The target was the preprotein translocase subunit SecB from Morganellaceae.

Target sequence: MTKSLIDTAKKKLNLVNVVMKNGSFAINSDLKATFIEEEFGDGRNTETQTMCGVIQAYPLIAKDESQYAYIFEFEAAVRILSKDDEDNEIIIFMINGLFEVSYNSKEKLREEELKAFANAQVAFDAWPYWRSFVHESCSKMGTPRLRIGGYIPNSN

Starting minibinder: MLSLIIQAGKNGIIFYDKKKNEVIVYVNGKEKAKKAFDSQNAALIFAFLILSGYSEEEAEKIVEEKKDEKEIQISTPSGTLLLYPDGRVKIFQK

The predicted pose of the binder on its target:
Amino acid sequence: MTKSLIDTAKKKLNLVNVVMKNGSFAINSDLKATFIEEEFGDGRNTETQTMCGVIQAYPLIAKDESQYAYIFEFEAAVRILSKDDEDNEIIIFMINGLFEVSYNSKEKLREEELKAFANAQVAFDAWPYWRSFVHESCSKMGTPRLRIGGYIPNSN
Amino acid sequence: MLSLIIQAGKNGIIFYDKKKNEVIVYVNGKEKAKKAFDSQNAALIFAFLILSGYSEEEAEKIVEEKKDEKEIQISTPSGTLLLYPDGRVKIFQK
Repeated sequence: MTKSLIDTAKKKLNLVNVVMKNGSFAINSDLKATFIEEEFGDGRNTETQTMCGVIQAYPLIAKDESQYAYIFEFEAAVRILSKDDEDNEIIIFMINGLFEVSYNSKEKLREEELKAFANAQVAFDAWPYWRSFVHESCSKMGTPRLRIGGYIPNSN
Repeated sequence: MLSLIIQAGKNGIIFYDKKKNEVIVYVNGKEKAKKAFDSQNAALIFAFLILSGYSEEEAEKIVEEKKDEKEIQISTPSGTLLLYPDGRVKIFQK
């Protein structure tokens, strides 16, 4: 179900575009910048949590059926947590991005091929845009830079 | 295609089929669980707990306690599940 399905989909699908449909970042408005810098600089009590995934996929078919478009919505997020004196979690800042990753193909793909492709390739194609948005967001918030590593796909 | 594919950390994946309300959870390439439920919330709570190391029996008990809440937040040592009333899903991992 895995590598041969991915290889088949890769041969049929050509990346058309990556567009960020929604992007947000928020710093905890109850915290002063100097306090946030101290918490990060200390390093002792911060925790990084991340998420990513394909949250929707849909086809668009040309009227003459000579072309197929496959559009994936990819979401990624990161949040930085700390703890107060009572051991309650507090969010220091968070960043969220929703990306539309579009492909075309001359052939219709099967659902199993699309699922395999989404699991392997869609995140890889979106990842540079996600990394760039994280970098830009940290700059605007005045927080230390979060380093988002290169994308490493999971295997099934 | 009406599926969610959620990459959870370096080694975990949740496949959720919206038509069947069925989840499949993989850890390190191994299928840890496959189960269908009556709702999206039930399926995703179960999947998150399996990914977090709960047994199927433990996960099912928590699913029954929580699945009908309007807004769900479940935290474990490995991450946090957030389910919103409008159907948005967030699964954060350490």

Nothing was measured in a lab: every structure and every outcome here came from computational prediction.

The first variant, L2F/I6R, was expected to leave affinity about where it started. In the binder's opening loop, L2 had only grazed the target's E111, whereas phenylalanine lay against target residues A57, L114 and K115. On the first strand, arginine went beyond the light contacts of I6 to hydrogen-bond with the target's N119 and Y151. However, binder I5 lost its backbone hydrogen bond to target V54, and binder L4 left target I55. Gains and losses may have cancelled, and the starting design was kept.

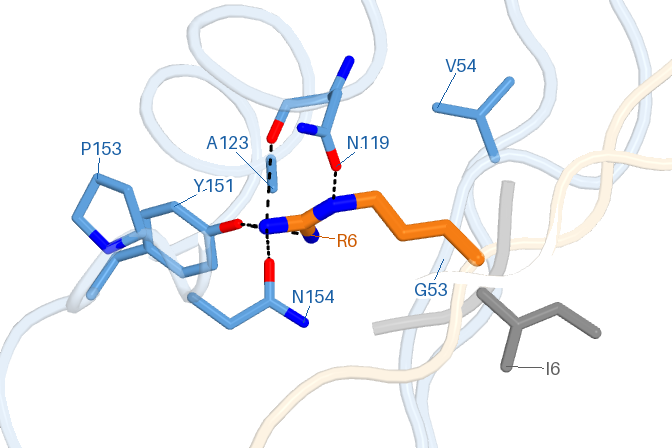
I6R near target N119 and Y151, with the old side chain in gray, the new one in orange and target residues in blue. Dashes in these pictures mark polar contacts in a single prediction; some don't hold up in repeat predictions, and the text doesn't count them.

Next came S3D, on the first strand, which was expected to enhance affinity. Serine had brushed the target's E111 and K115, and aspartate held no steady contact, so its own interactions did not explain the gain. Its neighbours rearranged: binder L2 made a backbone hydrogen bond with target A57 and binder M1 met target Q56 and Y58, while the bond from binder I5 to target V54 disappeared. This became the best design so far.

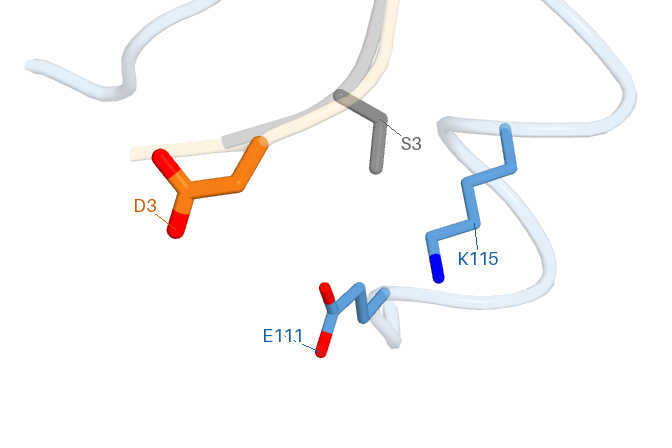
S3D with the target's E111 and K115.

Adding I5T/Q7E to that design reduced predicted affinity. Both first-strand positions had been in only faint contact with the target. Now T5 paired its backbone with target V54, and E7 paired with target C52 and hydrogen-bonded to target Y151, while binder M1 left target Q56 and Y58. The extra hydrogen bonds did not make a better design, and this variant alone could not show which mutation was responsible. The pair was dropped.

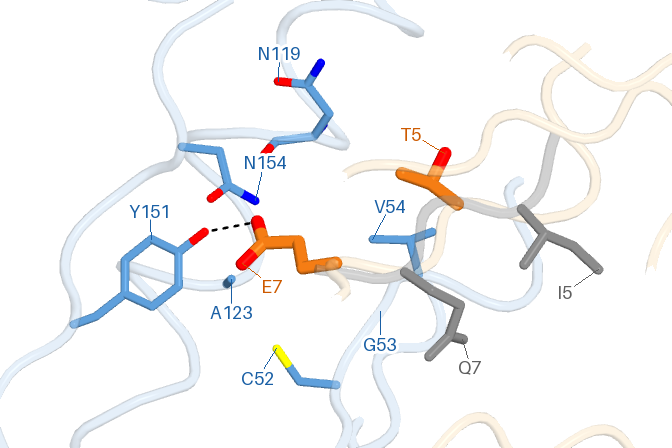
I5T/Q7E among target C52, V54, N119 and Y151.

With I91Y/K94R, at the binder's other end, a large reduction in affinity was expected. Tyrosine on the seventh strand skimmed the target's T50 and M51, just as isoleucine had. The terminal arginine kept lysine's salt bridge to target E47 and added another to target E89. These contacts did not account for so large a loss, and neither mutation was kept.

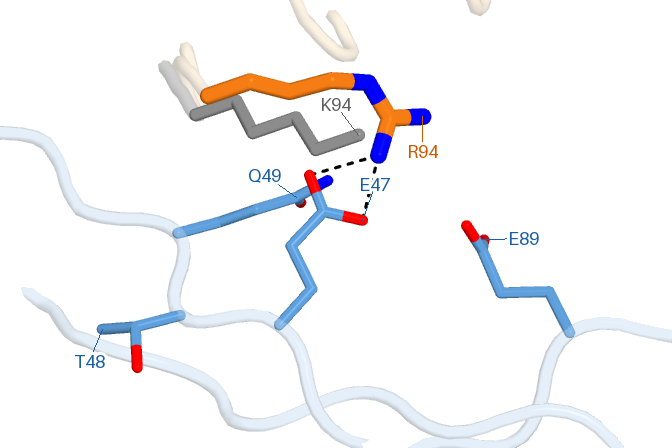
K94R beside target E47, Q49 and E89.

I5T was then tried alone, and predicted affinity hardly moved. Where isoleucine had made glancing contact, threonine gave a backbone bond to target V54 and a hydrogen bond to target N119, a natural partner for a small polar side chain. In a possibly offsetting change, binder L2 lost its backbone bond to target A57. The best design so far still carried only S3D.

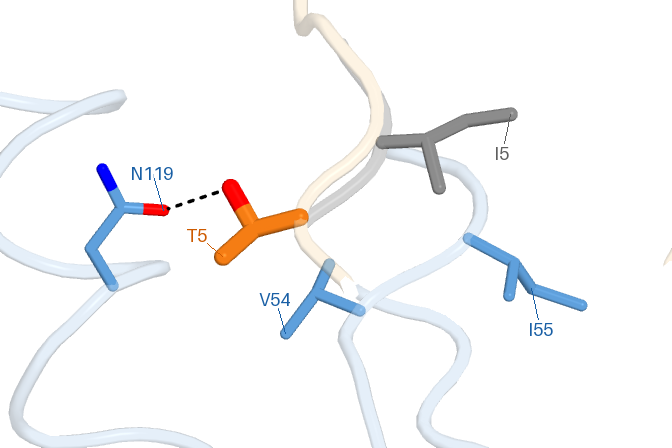
I5T with target V54, I55 and N119.

A8S, further along the first strand, was expected to make no real difference to affinity. Alanine and serine made the same backbone hydrogen bond with the target's C52. That bond does not involve the side chain, which may be why either small residue served. The mutation was not retained.

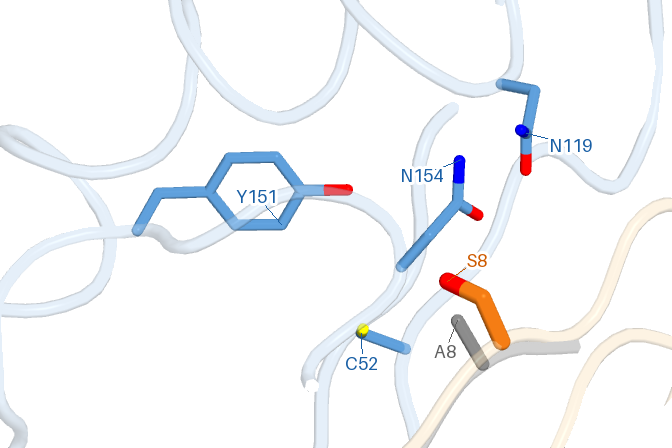
A8S near target C52, Y151 and N154.

For L4M/K94V, the prediction was again essentially unchanged affinity. On the first strand, leucine had rested against target K115, and methionine rested against target I55 instead. At the terminus, valine still touched target E47 but could not form lysine's salt bridge. That suggested the bridge was dispensable, although methionine could have masked its loss. Neither mutation went forward.

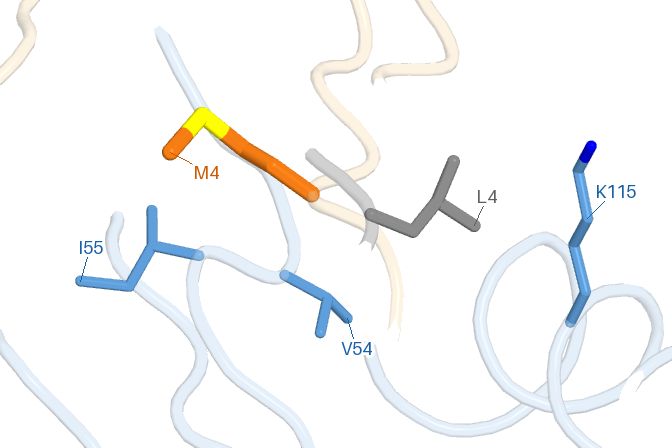
L4M with target V54, I55 and K115.

The variant L2K/K94L was expected to reduce affinity sharply. Binder L2 had bonded to the backbone of target A57 and nestled against target A57, E111 and L114; lysine had only a backbone hydrogen bond to target Q56. At position 94, leucine gave up the salt bridge to target E47, as valine had. Putting a charge into a partly hydrophobic patch made L2K the likelier cause, but it was never tested alone. Both were discarded.

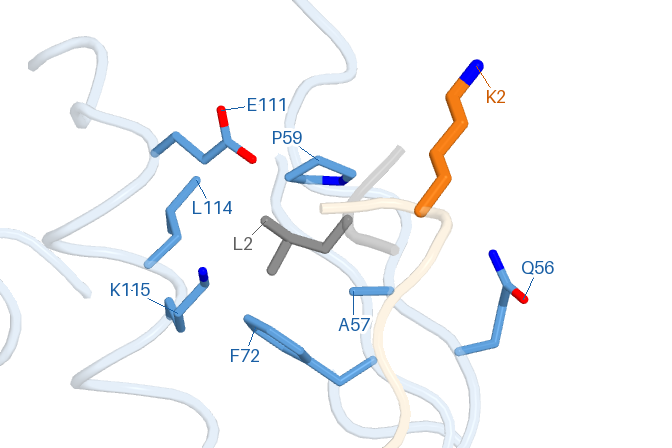
L2K among target Q56, A57, E111 and L114.

Q7E by itself lowered predicted affinity. In place of glutamine's light contacts, glutamate bonded with the target's C52 backbone and with its Y151, while binder L2 lost its packing against target A57 and E111. Perhaps engaging the strand here cost more near the binder's N-terminus than it gained. Since I5T alone had been neutral, Q7E probably explained the earlier loss with the pair. Glutamine stayed.

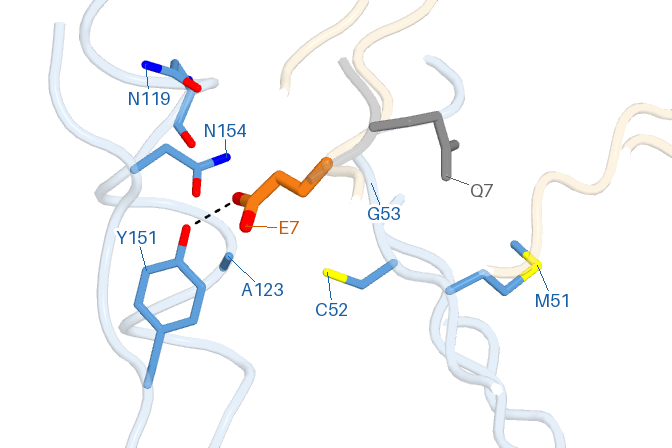
Q7E near target C52, N119, Y151 and N154.

The loop mutation K18I was also expected to reduce affinity. Lysine had only just reached the target's I55, and isoleucine found no lasting partner, so the added hydrophobicity bought no packing. Elsewhere, the backbone of binder G9 lost a hydrogen bond to target N154, suggesting an indirect effect. The mutation was set aside.

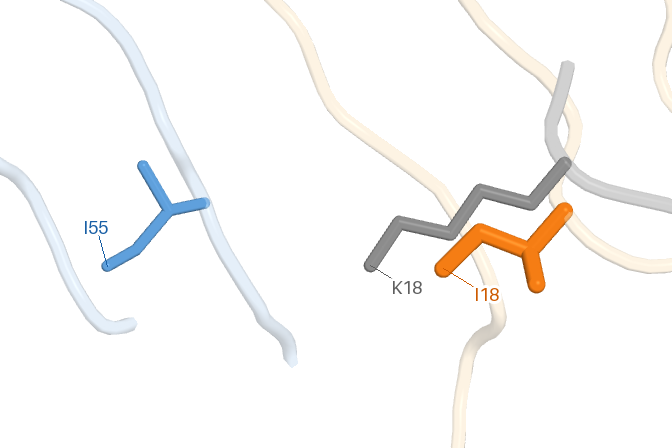
K18I and the target's I55.

I6K/F92L brought a steep fall in expected affinity. In the best design so far, I6 on the first strand paired with target V54 and leaned on target A118 and N119. F92, on the seventh strand, spread across target Q49, T50, M51, A77 and R79. The variant could not be placed reliably on the target, so its new contacts were unknown. Either charging a packed position or removing the broad aromatic ring could have done the damage, and both were rejected.

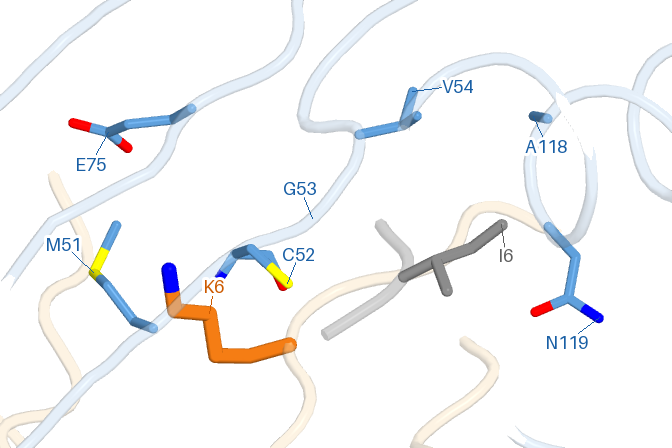
I6K, with the variant laid onto the earlier design's pose, near target V54, A118 and N119.

The combination I5T/L51A was expected to enhance affinity. Threonine again replaced a glancing contact with a backbone bond to target V54 and packing against target N119, and binder Q7 engaged target C52 and Y151. Binder position 51, in the first helix, had no steady target contact as either leucine or alanine. Because I5T alone had been neutral in this same background, L51A seemed to matter, alone or together with it, perhaps by altering the binder's internal packing. Both joined S3D in the best design so far.

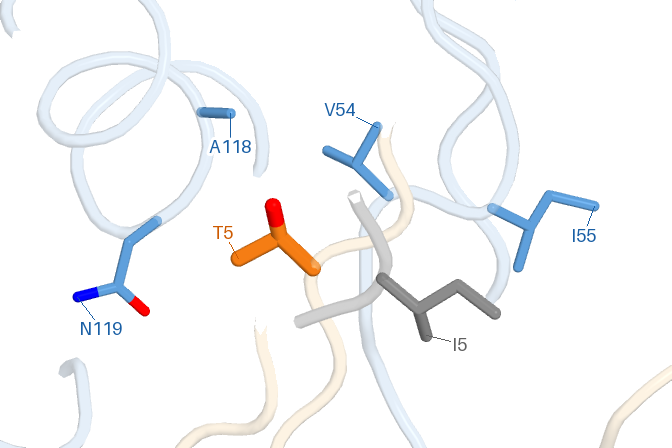
I5T among target V54, I55, A118 and N119.

On that background, L4I/I13V enhanced predicted affinity further. Isoleucine at position 4 lay against target I55 as leucine had. On the second strand, the smaller valine kept contact with target N119, N154 and N156 but let go of S155. Meanwhile binder T5 reached target A118, binder I6 reached target M51, and binder M1 reached target P59. These modest changes of shape may have let the first strand settle more closely. Neither could be credited separately, and both were carried forward.

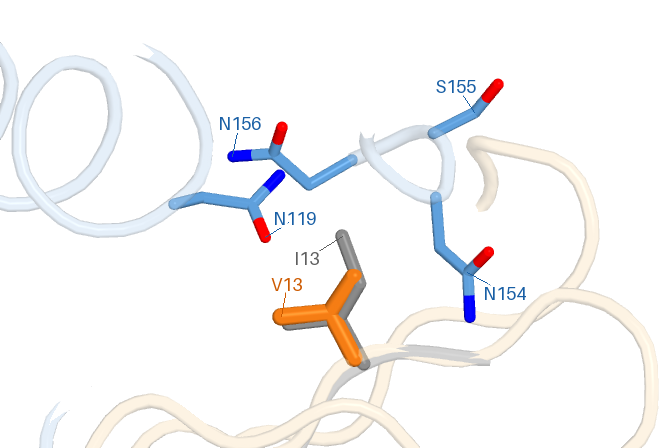
I13V beside target N119, N154, S155 and N156.

Q7E returned in this new setting, where it was expected to leave affinity about the same. Glutamine by now had a backbone bond to target C52 and hydrogen bonds to target N119, Y151 and N154. Glutamate preserved those to C52, Y151 and the N154 backbone, but lost the others. With the strand already seated here, a similarly shaped residue may have required less rearrangement than before. Glutamine was nevertheless retained.

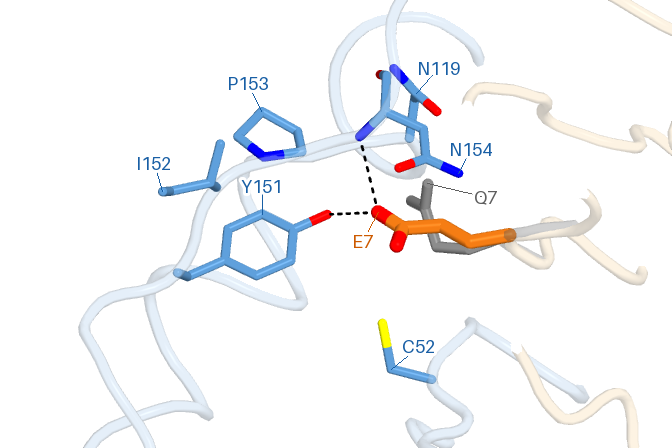
Q7E with target C52, N119, Y151 and N154.

Then came S75K/G79L, on the fifth and sixth strands, with a reduction in predicted affinity. Neither original residue had held a steady target contact. Lysine gained a salt bridge to target E89, and leucine gained nothing, while binder I6 lost its packing against target M51 and G53. Replacing glycine may have strained the binder's sheet, though the two mutations were not separated. Neither was adopted.

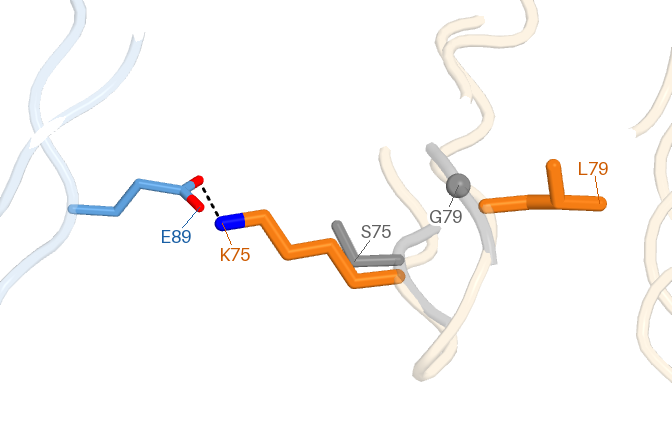
S75K/G79L with the target's E89.

F15Y/F92S was expected to reduce affinity greatly. F15, on the second strand, had lain against target K115 and N156, and F92 had covered the patch around target M51. No dependable bound arrangement emerged for the variant, which was discarded. Tyrosine added just a hydroxyl, whereas serine removed an entire ring. Both variants lacking F92 had now fared this way, which pointed to that ring, although each carried a second mutation.

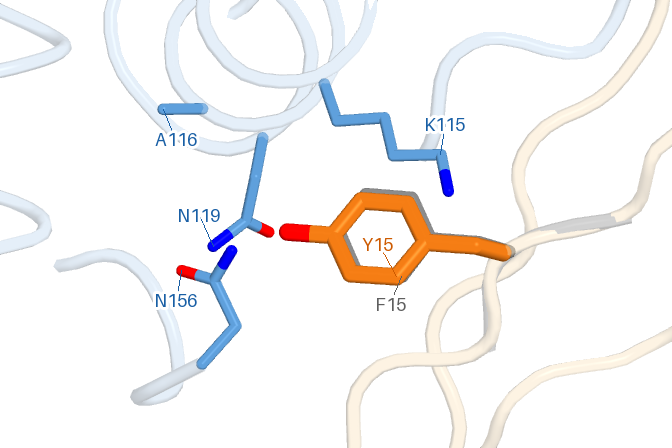
F15Y, with the variant laid onto the earlier design's pose, near target K115, N119 and N156.

The single mutation G12L, on the second strand, caused a large drop in predicted affinity. Glycine's backbone had hydrogen-bonded to target N154; leucine made no stable contact, and binder Q7 also lost its bond to target N119. Glycine allows close approaches and backbone angles that other residues resist, and either property could have been needed here. It stayed in place.

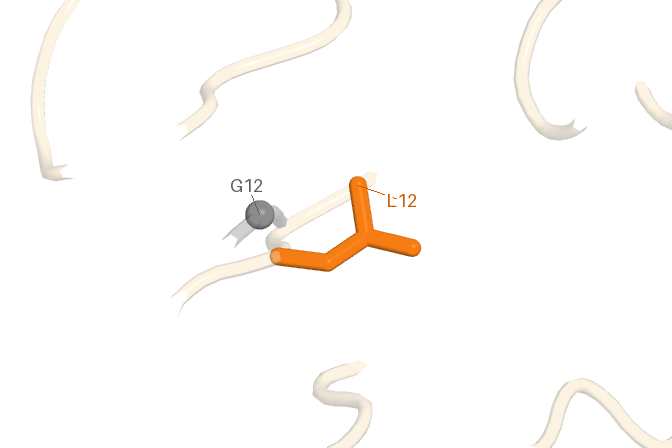
G12L, with the old binder laid onto the new pose and no target residue close enough to be drawn.

For Q7F/G29T, affinity was expected to be reduced. Phenylalanine could not reproduce glutamine's hydrogen bonds to target N119, Y151 and N154, and merely brushed target C52 and G53. Loop position 29 stayed in faint contact with target S155 and N156. The binder shifted on the target, and its T5 lost the backbone bond to target V54. Loss of the polar network was a plausible cause, though G29T could have contributed. Neither was kept.

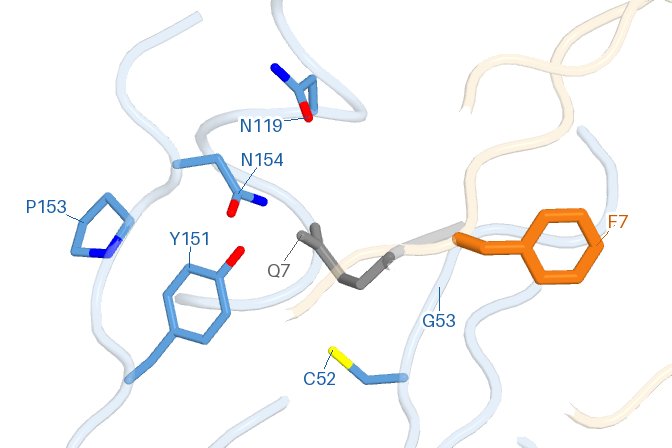
Q7F among target C52, G53, N119, Y151 and N154.

The best design overall therefore carried S3D/L4I/I5T/I13V/L51A. Its interface was predicted with confidence, and its expected affinity was far higher than that of the starting design.

Final sequence: MLDITIQAGKNGVIFYDKKKNEVIVYVNGKEKAKKAFDSQNAALIFAFLIASGYSEEEAEKIVEEKKDEKEIQISTPSGTLLLYPDGRVKIFQK

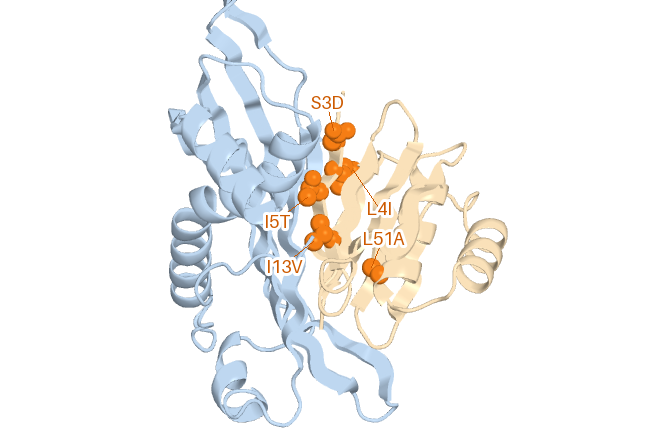
The final complex, with the target in pale blue, the binder in pale orange and side chains that differ from the start as orange spheres.

So what did this target want from a binder? The predictions favored a first strand paired with the target's backbone, joining binder D3, T5 and Q7 to target A57, V54 and C52. Between them, hydrophobic I4 and I6 covered target I55 and M51. Aspartate was preferred to serine at position 3, while threonine at 5 was part of a gain only alongside alanine at binder position 51. Around target N119, Y151 and N154, the favored arrangement was a hydrogen-bonding side chain at 7, glycine at 12 and a compact hydrophobic residue at 13. At the binder's other end, it was aromatic F92 on the patch around target M51, flanked by K90 bridging to target E75 and Q93 pairing with target T50.

The predictions argued against bulk at binder position 12 and isoleucine at 18, and glutamate at 7 was at best neutral. Less certainly, because the mutations came in pairs, they disfavored replacing F92, putting lysine at 2 or 6, or putting an aromatic ring at 7. They also gave no reason to reach for target E89, since both variants that added a salt bridge there were expected to reduce affinity.